Target, holo-[acyl-carrier-protein] synthase from Lactobacillales: MITGIGVDIVEISRIQAAWDRKPSFAQRILTQSELAYFEKVTGRRKIEFLAGRFAGKEAYSKALGTGLGRLSFKDIEILFNDQGQPVLTAQPKDSRALISISHSRDLCLAQVLLQEV

Starting design, a 72-residue minibinder: MTLQDVEREMKEKYGKKAHIATAEGDEGHILMAAKINEKGEIVVKTALVSAKNSMEEVLEILEEVILEVINN

Predicted structure:
């Protein structure tokens, strides 16, 4: 049973600008494990990762229906499965979550679908 | 009429048949509908529309997205 869906869209250039303005922006969004990955990645993939995690966590919070109030970005962790696909590795609620993150040029899109366990 | 109003209207009309979500960006919007069909399969459709579209046009596109999901 689907219990919620959420989507988000961000401009990668806006995420880049936010990070340039405040270097702590990445630490505010990323968990320790995500930050470890972020620090090892370079070039275009680095900013795509940051934007993807931002959009993915926004989409997740929308799928819960709680919005951003009580949910911290660090309560949600999105890493990779064995196939290199994004997966929720930590979440504030017990649910089966599906996530898709894609990007094209300056856009990053995230989709989340939550199911009852 | 805002994108939130569009989403609310479509949820009132179709929310028992499909899950509906939207997101607003500076240059465009994303529209999504999803359900689990009778075979237990996830059916999902997503559309990206220009911010230059009127909210009336956005509502029409979202309805098309929802109906495609409902009918599959």
């Amino acid at each position: 049973m689907i219990t919620g869906i959420g989507v988000d869209i961000v401009e990668i250039s806006r995420i880049q600008a936010a990070w340039d303005r405040k270097p702590s922006f990445a630490q505010r969004i990323l968990t320790q494990s995500e930050l470890a990955y972020f620090e090892k990645v370079t070039g275009r993939r680095k900013i795509e990762f940051l934007a993807g995690r931002f959009a993915g966590k926004e989409a997740y919070s929308k799928a819960l229906g709680t919005g951003l109030g009580r949910l911290s970005f660090k309560d949600i962790e999105i890493l990779f499965n064995d196939q290199g696909q994004p997966v929720l590795t930590a979440q504030p609620k017990d649910s089966r979550a599906l996530i898709s993150i894609s990007h094209s040029r300056d856009l990053c899109l995230a989709q989340v679908l939550l199911q009852e366990v | 009429m805002t994108l939130q109003d569009v989403e609310r209207e479509m949820k009132e009309k179709y929310g028992k048949k499909a899950h509906i979500a939207t997101a607003e960006g500076d240059e465009g919007h994303i529209l999504m509908a999803a359900k689990i069909n009778e075979k237990g399969e996830i059916v999902v459709k997503t559309a990206l529309v220009s911010a230059k579209n009127s909210m009336e046009e956005v509502l029409e596109i979202l309805e098309e997205v929802i109906l495609e999901v409902i009918n599959n």

The site runs from the target's Met1 and Ile2 along a strand bearing Ile5, Val7 and Ile9, and across to Leu109, Gln111 and Leu113 on another strand. It is largely hydrophobic, with charges at Asp8, Glu11 and the helical Arg14. The binder meets it with three strands and a loop.

All structures and outcomes here come from computational prediction, not from experiment. Each design makes one or more swaps in the incumbent, the best design so far, and is compared with it.

Is it true that I36E would leave predicted binding unaffected?

Prediction: No, binding would rise sharply. On the binder's second strand, Ile36 rests against the target's Met1 and Ile2, whereas Glu36 hydrogen-bonds to the Met1 backbone. The binder's Ile42 also shifts from target Leu113 to Ile2. A polar partner may suit this chain end better than a greasy one. I36E is carried forward.

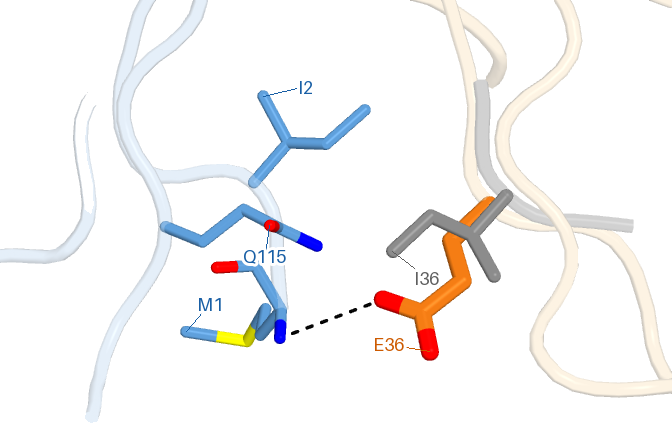
I36E beside target Met1, Ile2 and Gln115, with the old side chain gray, the new one orange and target residues blue. In every panel, a dashed line is a polar contact in that particular model; the discussion ignores those that don't recur across predictions.

With H19Y, would the modelled binder hold the target more firmly?

Prediction: No, far less firmly. His19, on the binder's first strand, hydrogen-bonds to the backbone of target Ile2 and touches Ile2 and Ile5. Tyr19 keeps all this and also reaches Thr3 and Gly4. No lost contact explains the drop, though the larger ring may fit poorly against the target strand. His19 stays.

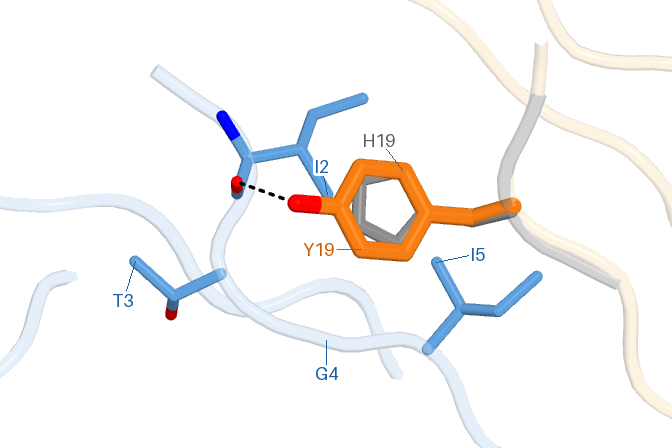
H19Y beside target Ile2, Thr3, Gly4 and Ile5.

True or false: relative to the incumbent, I30F would favor predicted binding.

Prediction: True. Both side chains extend from the second strand to the target's Val7, Ile9 and Leu109, a patch suited to nonpolar groups. Elsewhere, binder Ala21 gains contact with target Gly6, while binder Thr46 loses its hydrogen bond and packing with target Gln111. These changes offer no clear reason for the gain. I30F joins the incumbent.

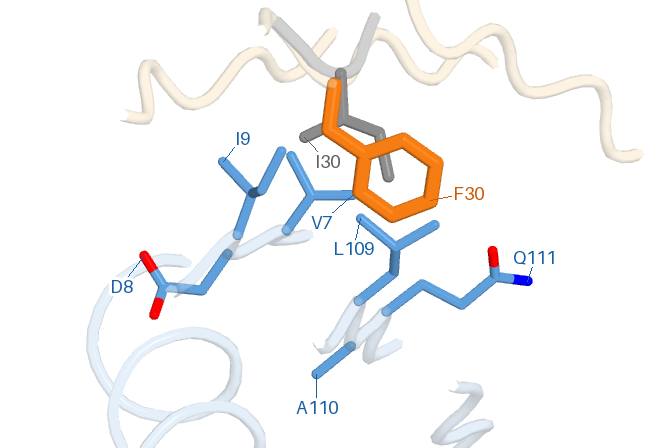
I30F among target residues including Val7, Ile9 and Leu109.

Is it true that E27D would leave computed binding unchanged?

Prediction: No, binding would drop. This binder loop residue only grazes the target's Glu11, before and after. The swap keeps the negative charge and shortens the side chain by one carbon, and the contacts do not explain the loss. Glu27 is retained.

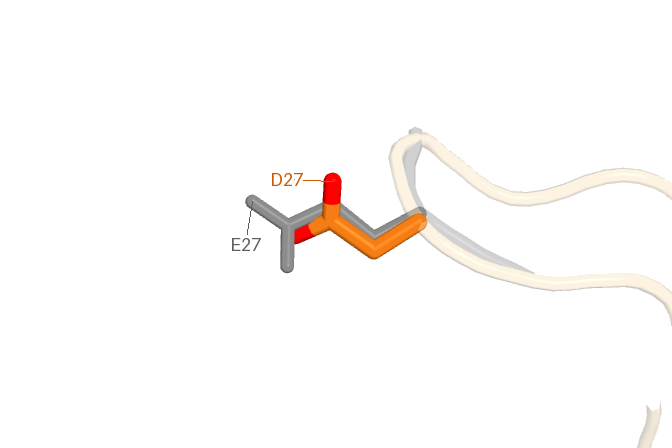
E27D, with no target residue near enough to be drawn.

Had H19Y been made with Phe30 in place, would the predicted hold be firmer?

Prediction: No, much weaker. Tyr19 again preserves the hydrogen bond to the target's Ile2 backbone and spreads onto Thr3 and Gly4. The same result in both backgrounds suggests a problem local to position 19. The incumbent stands.

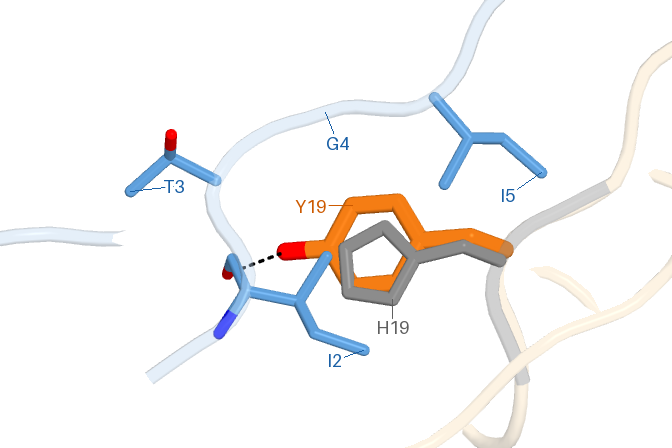
H19Y alongside the target stretch from Ile2 to Ile5.

True or false: F30V would improve on the incumbent's predicted binding.

Prediction: False; binding would be about the same. Val30 still meets the target's Val7, Ile9 and Leu109. Binder Thr46 regains its contacts with target Gln111, while binder Leu48 parts from target Leu109. Since small valine matches phenylalanine, bulk alone seems not to explain phenylalanine's advantage over isoleucine. Phe30 stays.

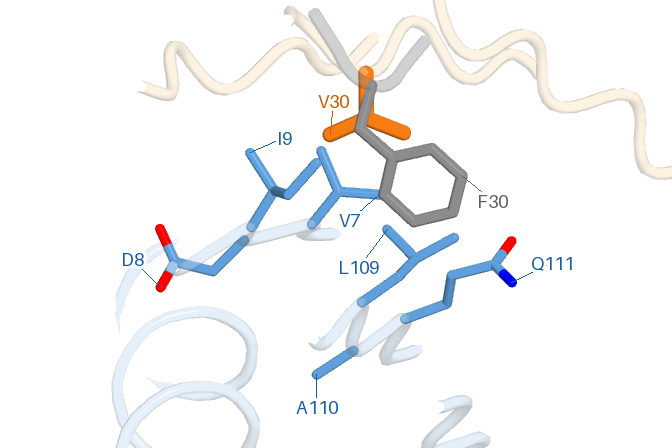
F30V with target Val7, Ile9, Leu109 and Gln111.

Is it true that A23G would make no difference to modelled binding?

Prediction: No, binding would fall steeply. Ala23, on the binder's first strand, nestles against target Val7 and Asp8, but Gly23 only brushes Val7, Ile9 and Lys62. Removing the methyl group probably costs close packing, and glycine's flexibility may also loosen the strand. Ala23 is kept.

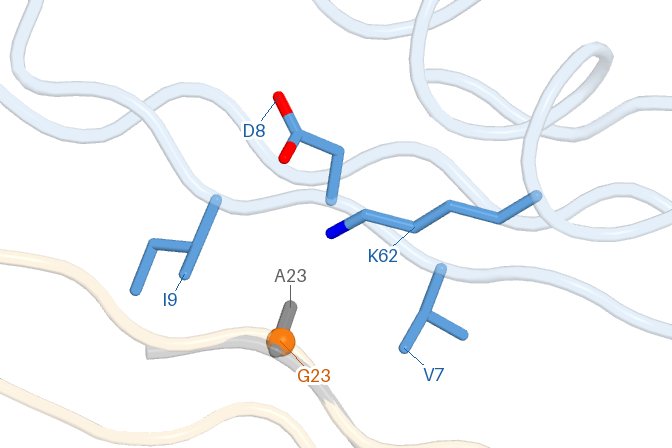
A23G near target Val7, Asp8, Ile9 and Lys62.

With T46K, would the binder be expected to grip more firmly?

Prediction: No, about as firmly as before. The incumbent's Thr46, on the third strand, hardly reaches target Gln111, while the longer lysine hydrogen-bonds to it. The first strand adds contacts with target Thr3, Val7 and Ile9, but binder Leu48 loses target Leu109. Gains and losses may cancel. Thr46 remains.

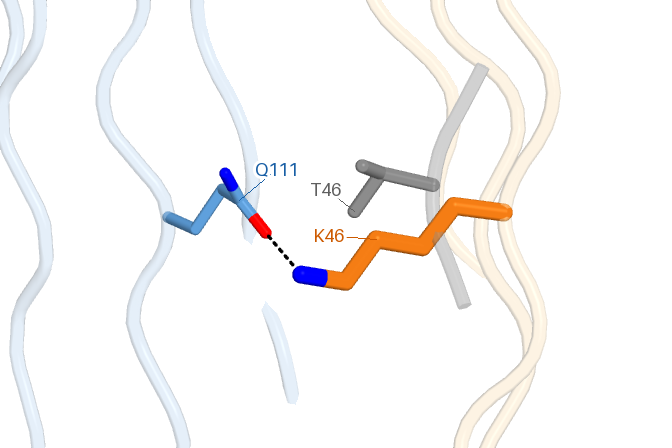
T46K beside target Gln111.

True or false: relative to the incumbent, H19F would favor computed binding.

Prediction: False; it would strongly disfavor binding. His19 hydrogen-bonds to the target's Ile2 backbone, but the Phe19 design cannot be placed reliably, so its contacts are unknown. With tyrosine also faring badly, the position seems to need histidine's smaller size or its ring nitrogens. The swap is dropped.

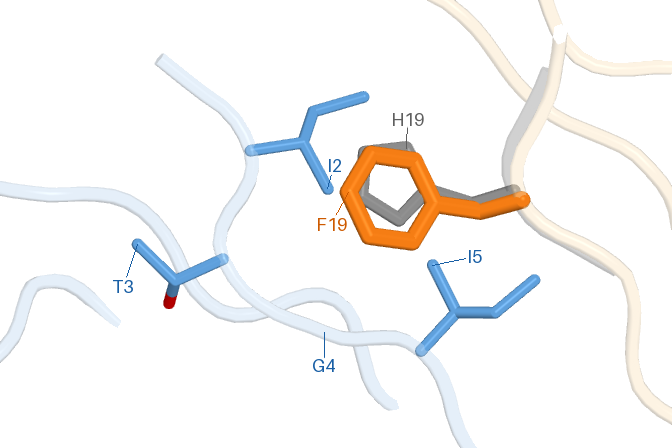
H19F with target Ile2, Thr3, Gly4 and Ile5.

Is it true that A23M would leave predicted binding as it is?

Prediction: No, binding would drop greatly. Whereas Ala23 sits against target Val7 and Asp8, the methionine design yields no dependable arrangement of the complex. Taken with glycine, this suggests a space that fits a methyl group and little more. Ala23 stays.

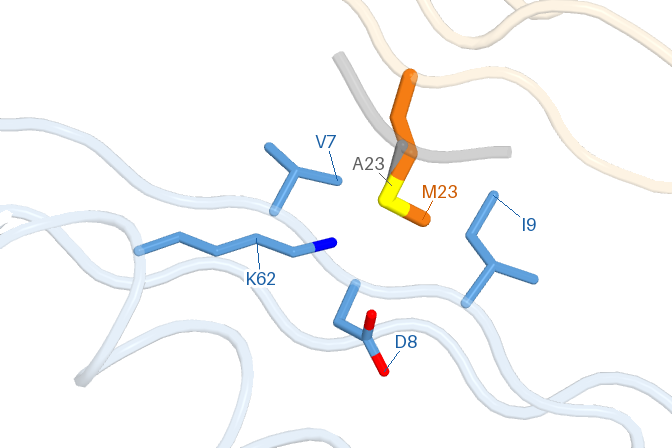
A23M with target Val7, Asp8, Ile9 and Lys62.

Given A33F+I42H, would the modelled binder hold on more tightly?

Prediction: No, far less tightly. Second-strand position 33 only skims target Ile5 with either side chain. On the third strand, His42 keeps isoleucine's contact with target Ile2 and adds packing and a hydrogen bond to Gln115. Despite further new contacts elsewhere, binder Asp26 loses its salt bridge to target Arg14, and binder Leu48 leaves target Leu109. Those losses may matter, but neither swap can be blamed alone. Both are discarded.

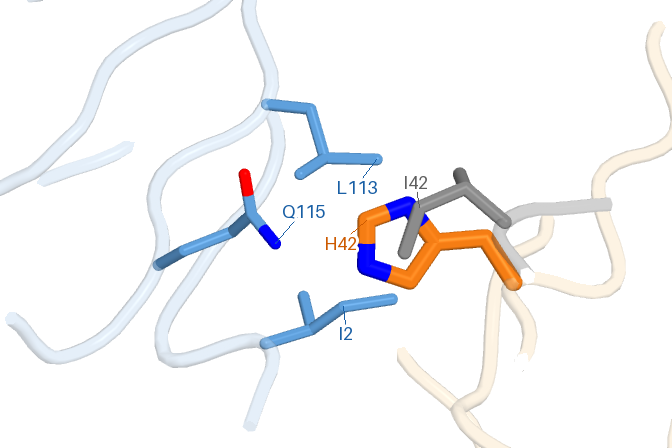
I42H beside target Ile2, Leu113 and Gln115.

True or false: A23R+E36R would strengthen predicted binding over the incumbent's.

Prediction: False; it would weaken binding severely. No trustworthy placement emerges to compare with the old contacts. Arginine may be too large where Ala23 meets target Val7 and Asp8, and it reverses the charge where Glu36 bonds to the target's Met1 backbone. The two effects cannot be separated, and neither swap is kept.

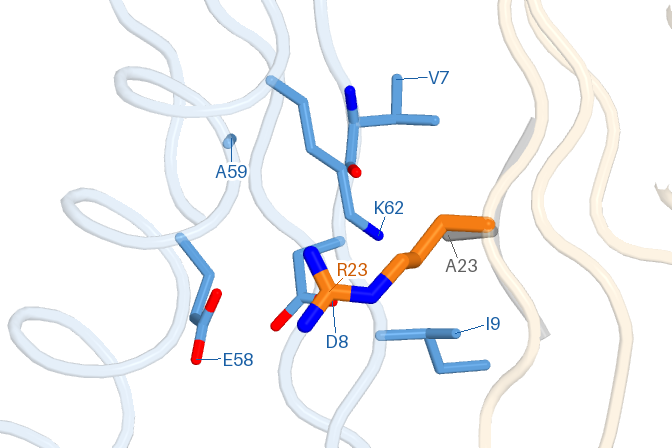
A23R laid onto the earlier design's pose, near target Val7, Asp8, Glu58 and Lys62.

Is it true that A21S+G28K would leave computed binding unaffected?

Prediction: No, binding would rise. On the first strand, Ser21 keeps alanine's contacts with target Ile5 and Gly6 and adds a hydrogen bond to the Val7 backbone. On the second, Gly28 scarcely meets target Ile9, whereas Lys28 lies against Leu107. Binder Thr22 also gains a backbone hydrogen bond with target Lys62. Serine's compact hydroxyl, lysine's long hydrocarbon stem or both could be responsible. The pair is carried forward.

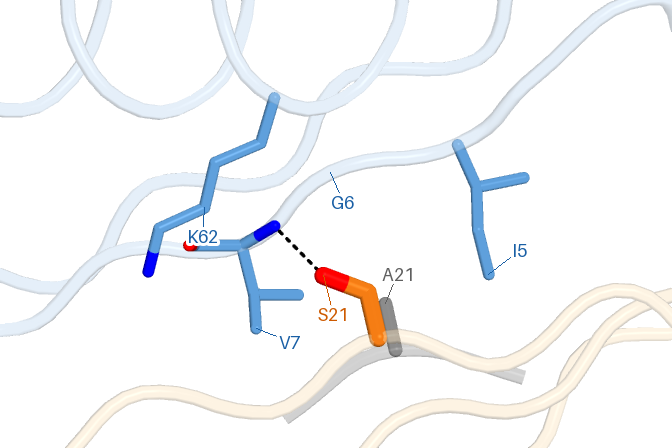
A21S beside target Ile5, Gly6, Val7 and Lys62.

With A34L, would the predicted grip be firmer?

Prediction: No, much looser. Ala34, on the second strand, touches target Ile5, and leucine reaches Ile2 as well. The first strand gains some contacts, but the binder's Lys28, Met32 and Glu36 lose their respective links to target Leu107, Gln111 and the Met1 backbone. The added bulk may lever the second strand away. Ala34 is retained.

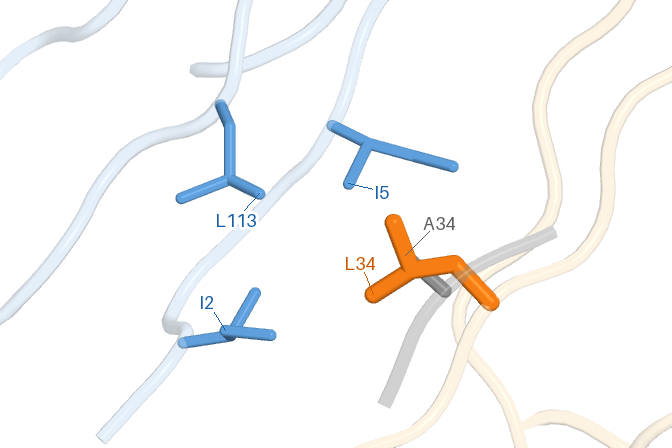
A34L near target Ile2, Ile5 and Leu113.

True or false: relative to the incumbent, I20L would favor modelled binding.

Prediction: False; binding would be essentially unaffected. Either side chain at this first-strand position makes only glancing contact with target Ile5, so exchanging such similar residues probably changes little at the interface. Ile20 stays.

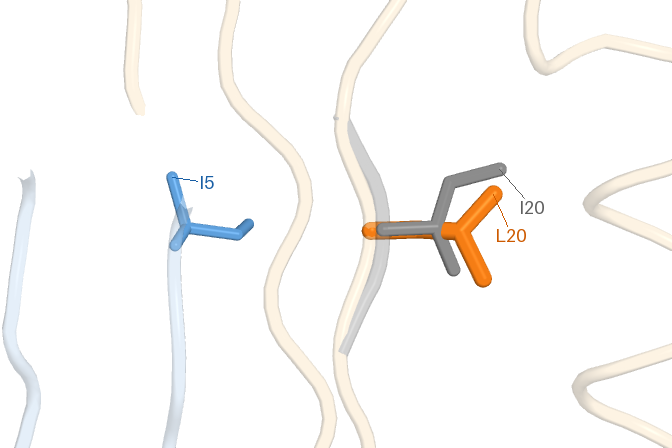
I20L beside target Ile5.

Is it true that V44L would leave predicted binding unaffected?

Prediction: Yes, essentially unaffected. Val44, on the third strand, just brushes target Leu113, and Leu44 has no consistent target partner. Binder Ile42 picks up contact with Leu113, without evident benefit. Val44 remains.

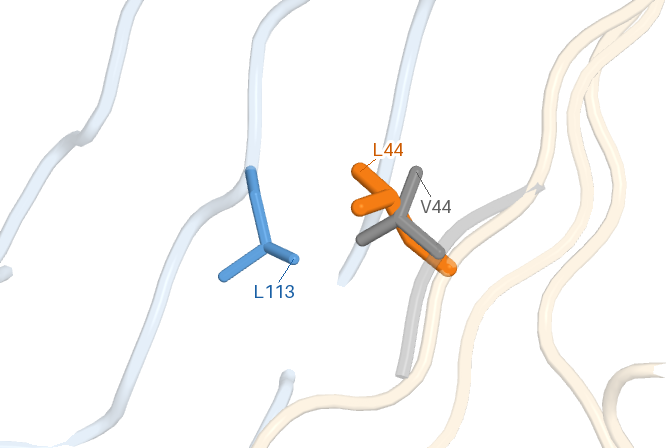
V44L beside target Leu113.

The best design overall carries A21S+G28K+I30F+I36E and is predicted to bind far better than the starting one: MTLQDVEREMKEKYGKKAHISTAEGDEKHFLMAAKENEKGEIVVKTALVSAKNSMEEVLEILEEVILEVINN

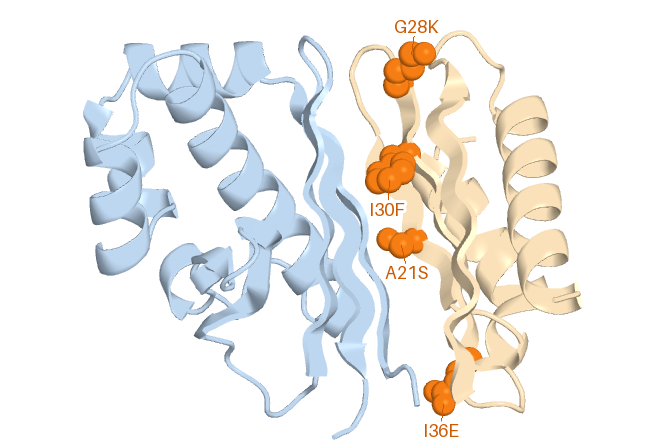
The whole final complex, with the target pale blue, the binder pale orange and side chains that differ from the start as orange spheres.

The predictions favor a binder that covers the target's hydrophobic strands and hydrogen-bonds to its backbone. The binder's Phe30, Met32, Ala34, Ile42 and Leu48 supply nonpolar cover for target Ile2, Ile5, Val7, Ile9 and Leu109, with valine doing about as well at position 30. Binder Glu36, His19 and Ser21 bond to the backbone of target Met1, Ile2 and Val7, respectively, though Ser21 is supported only together with Lys28. Binder Asp26 pairs with target Arg14.

They also favor alanine at binder positions 23 and 34 and glutamate at 27, while the swaps tried at 20, 44 and 46 matter little. They argue against tyrosine or phenylalanine at 19, glycine or methionine at 23, aspartate at 27, leucine at 34, and the pairs A33F+I42H and A23R+E36R. On this surface, a side chain's fit appears to count for more than how many target residues it reaches.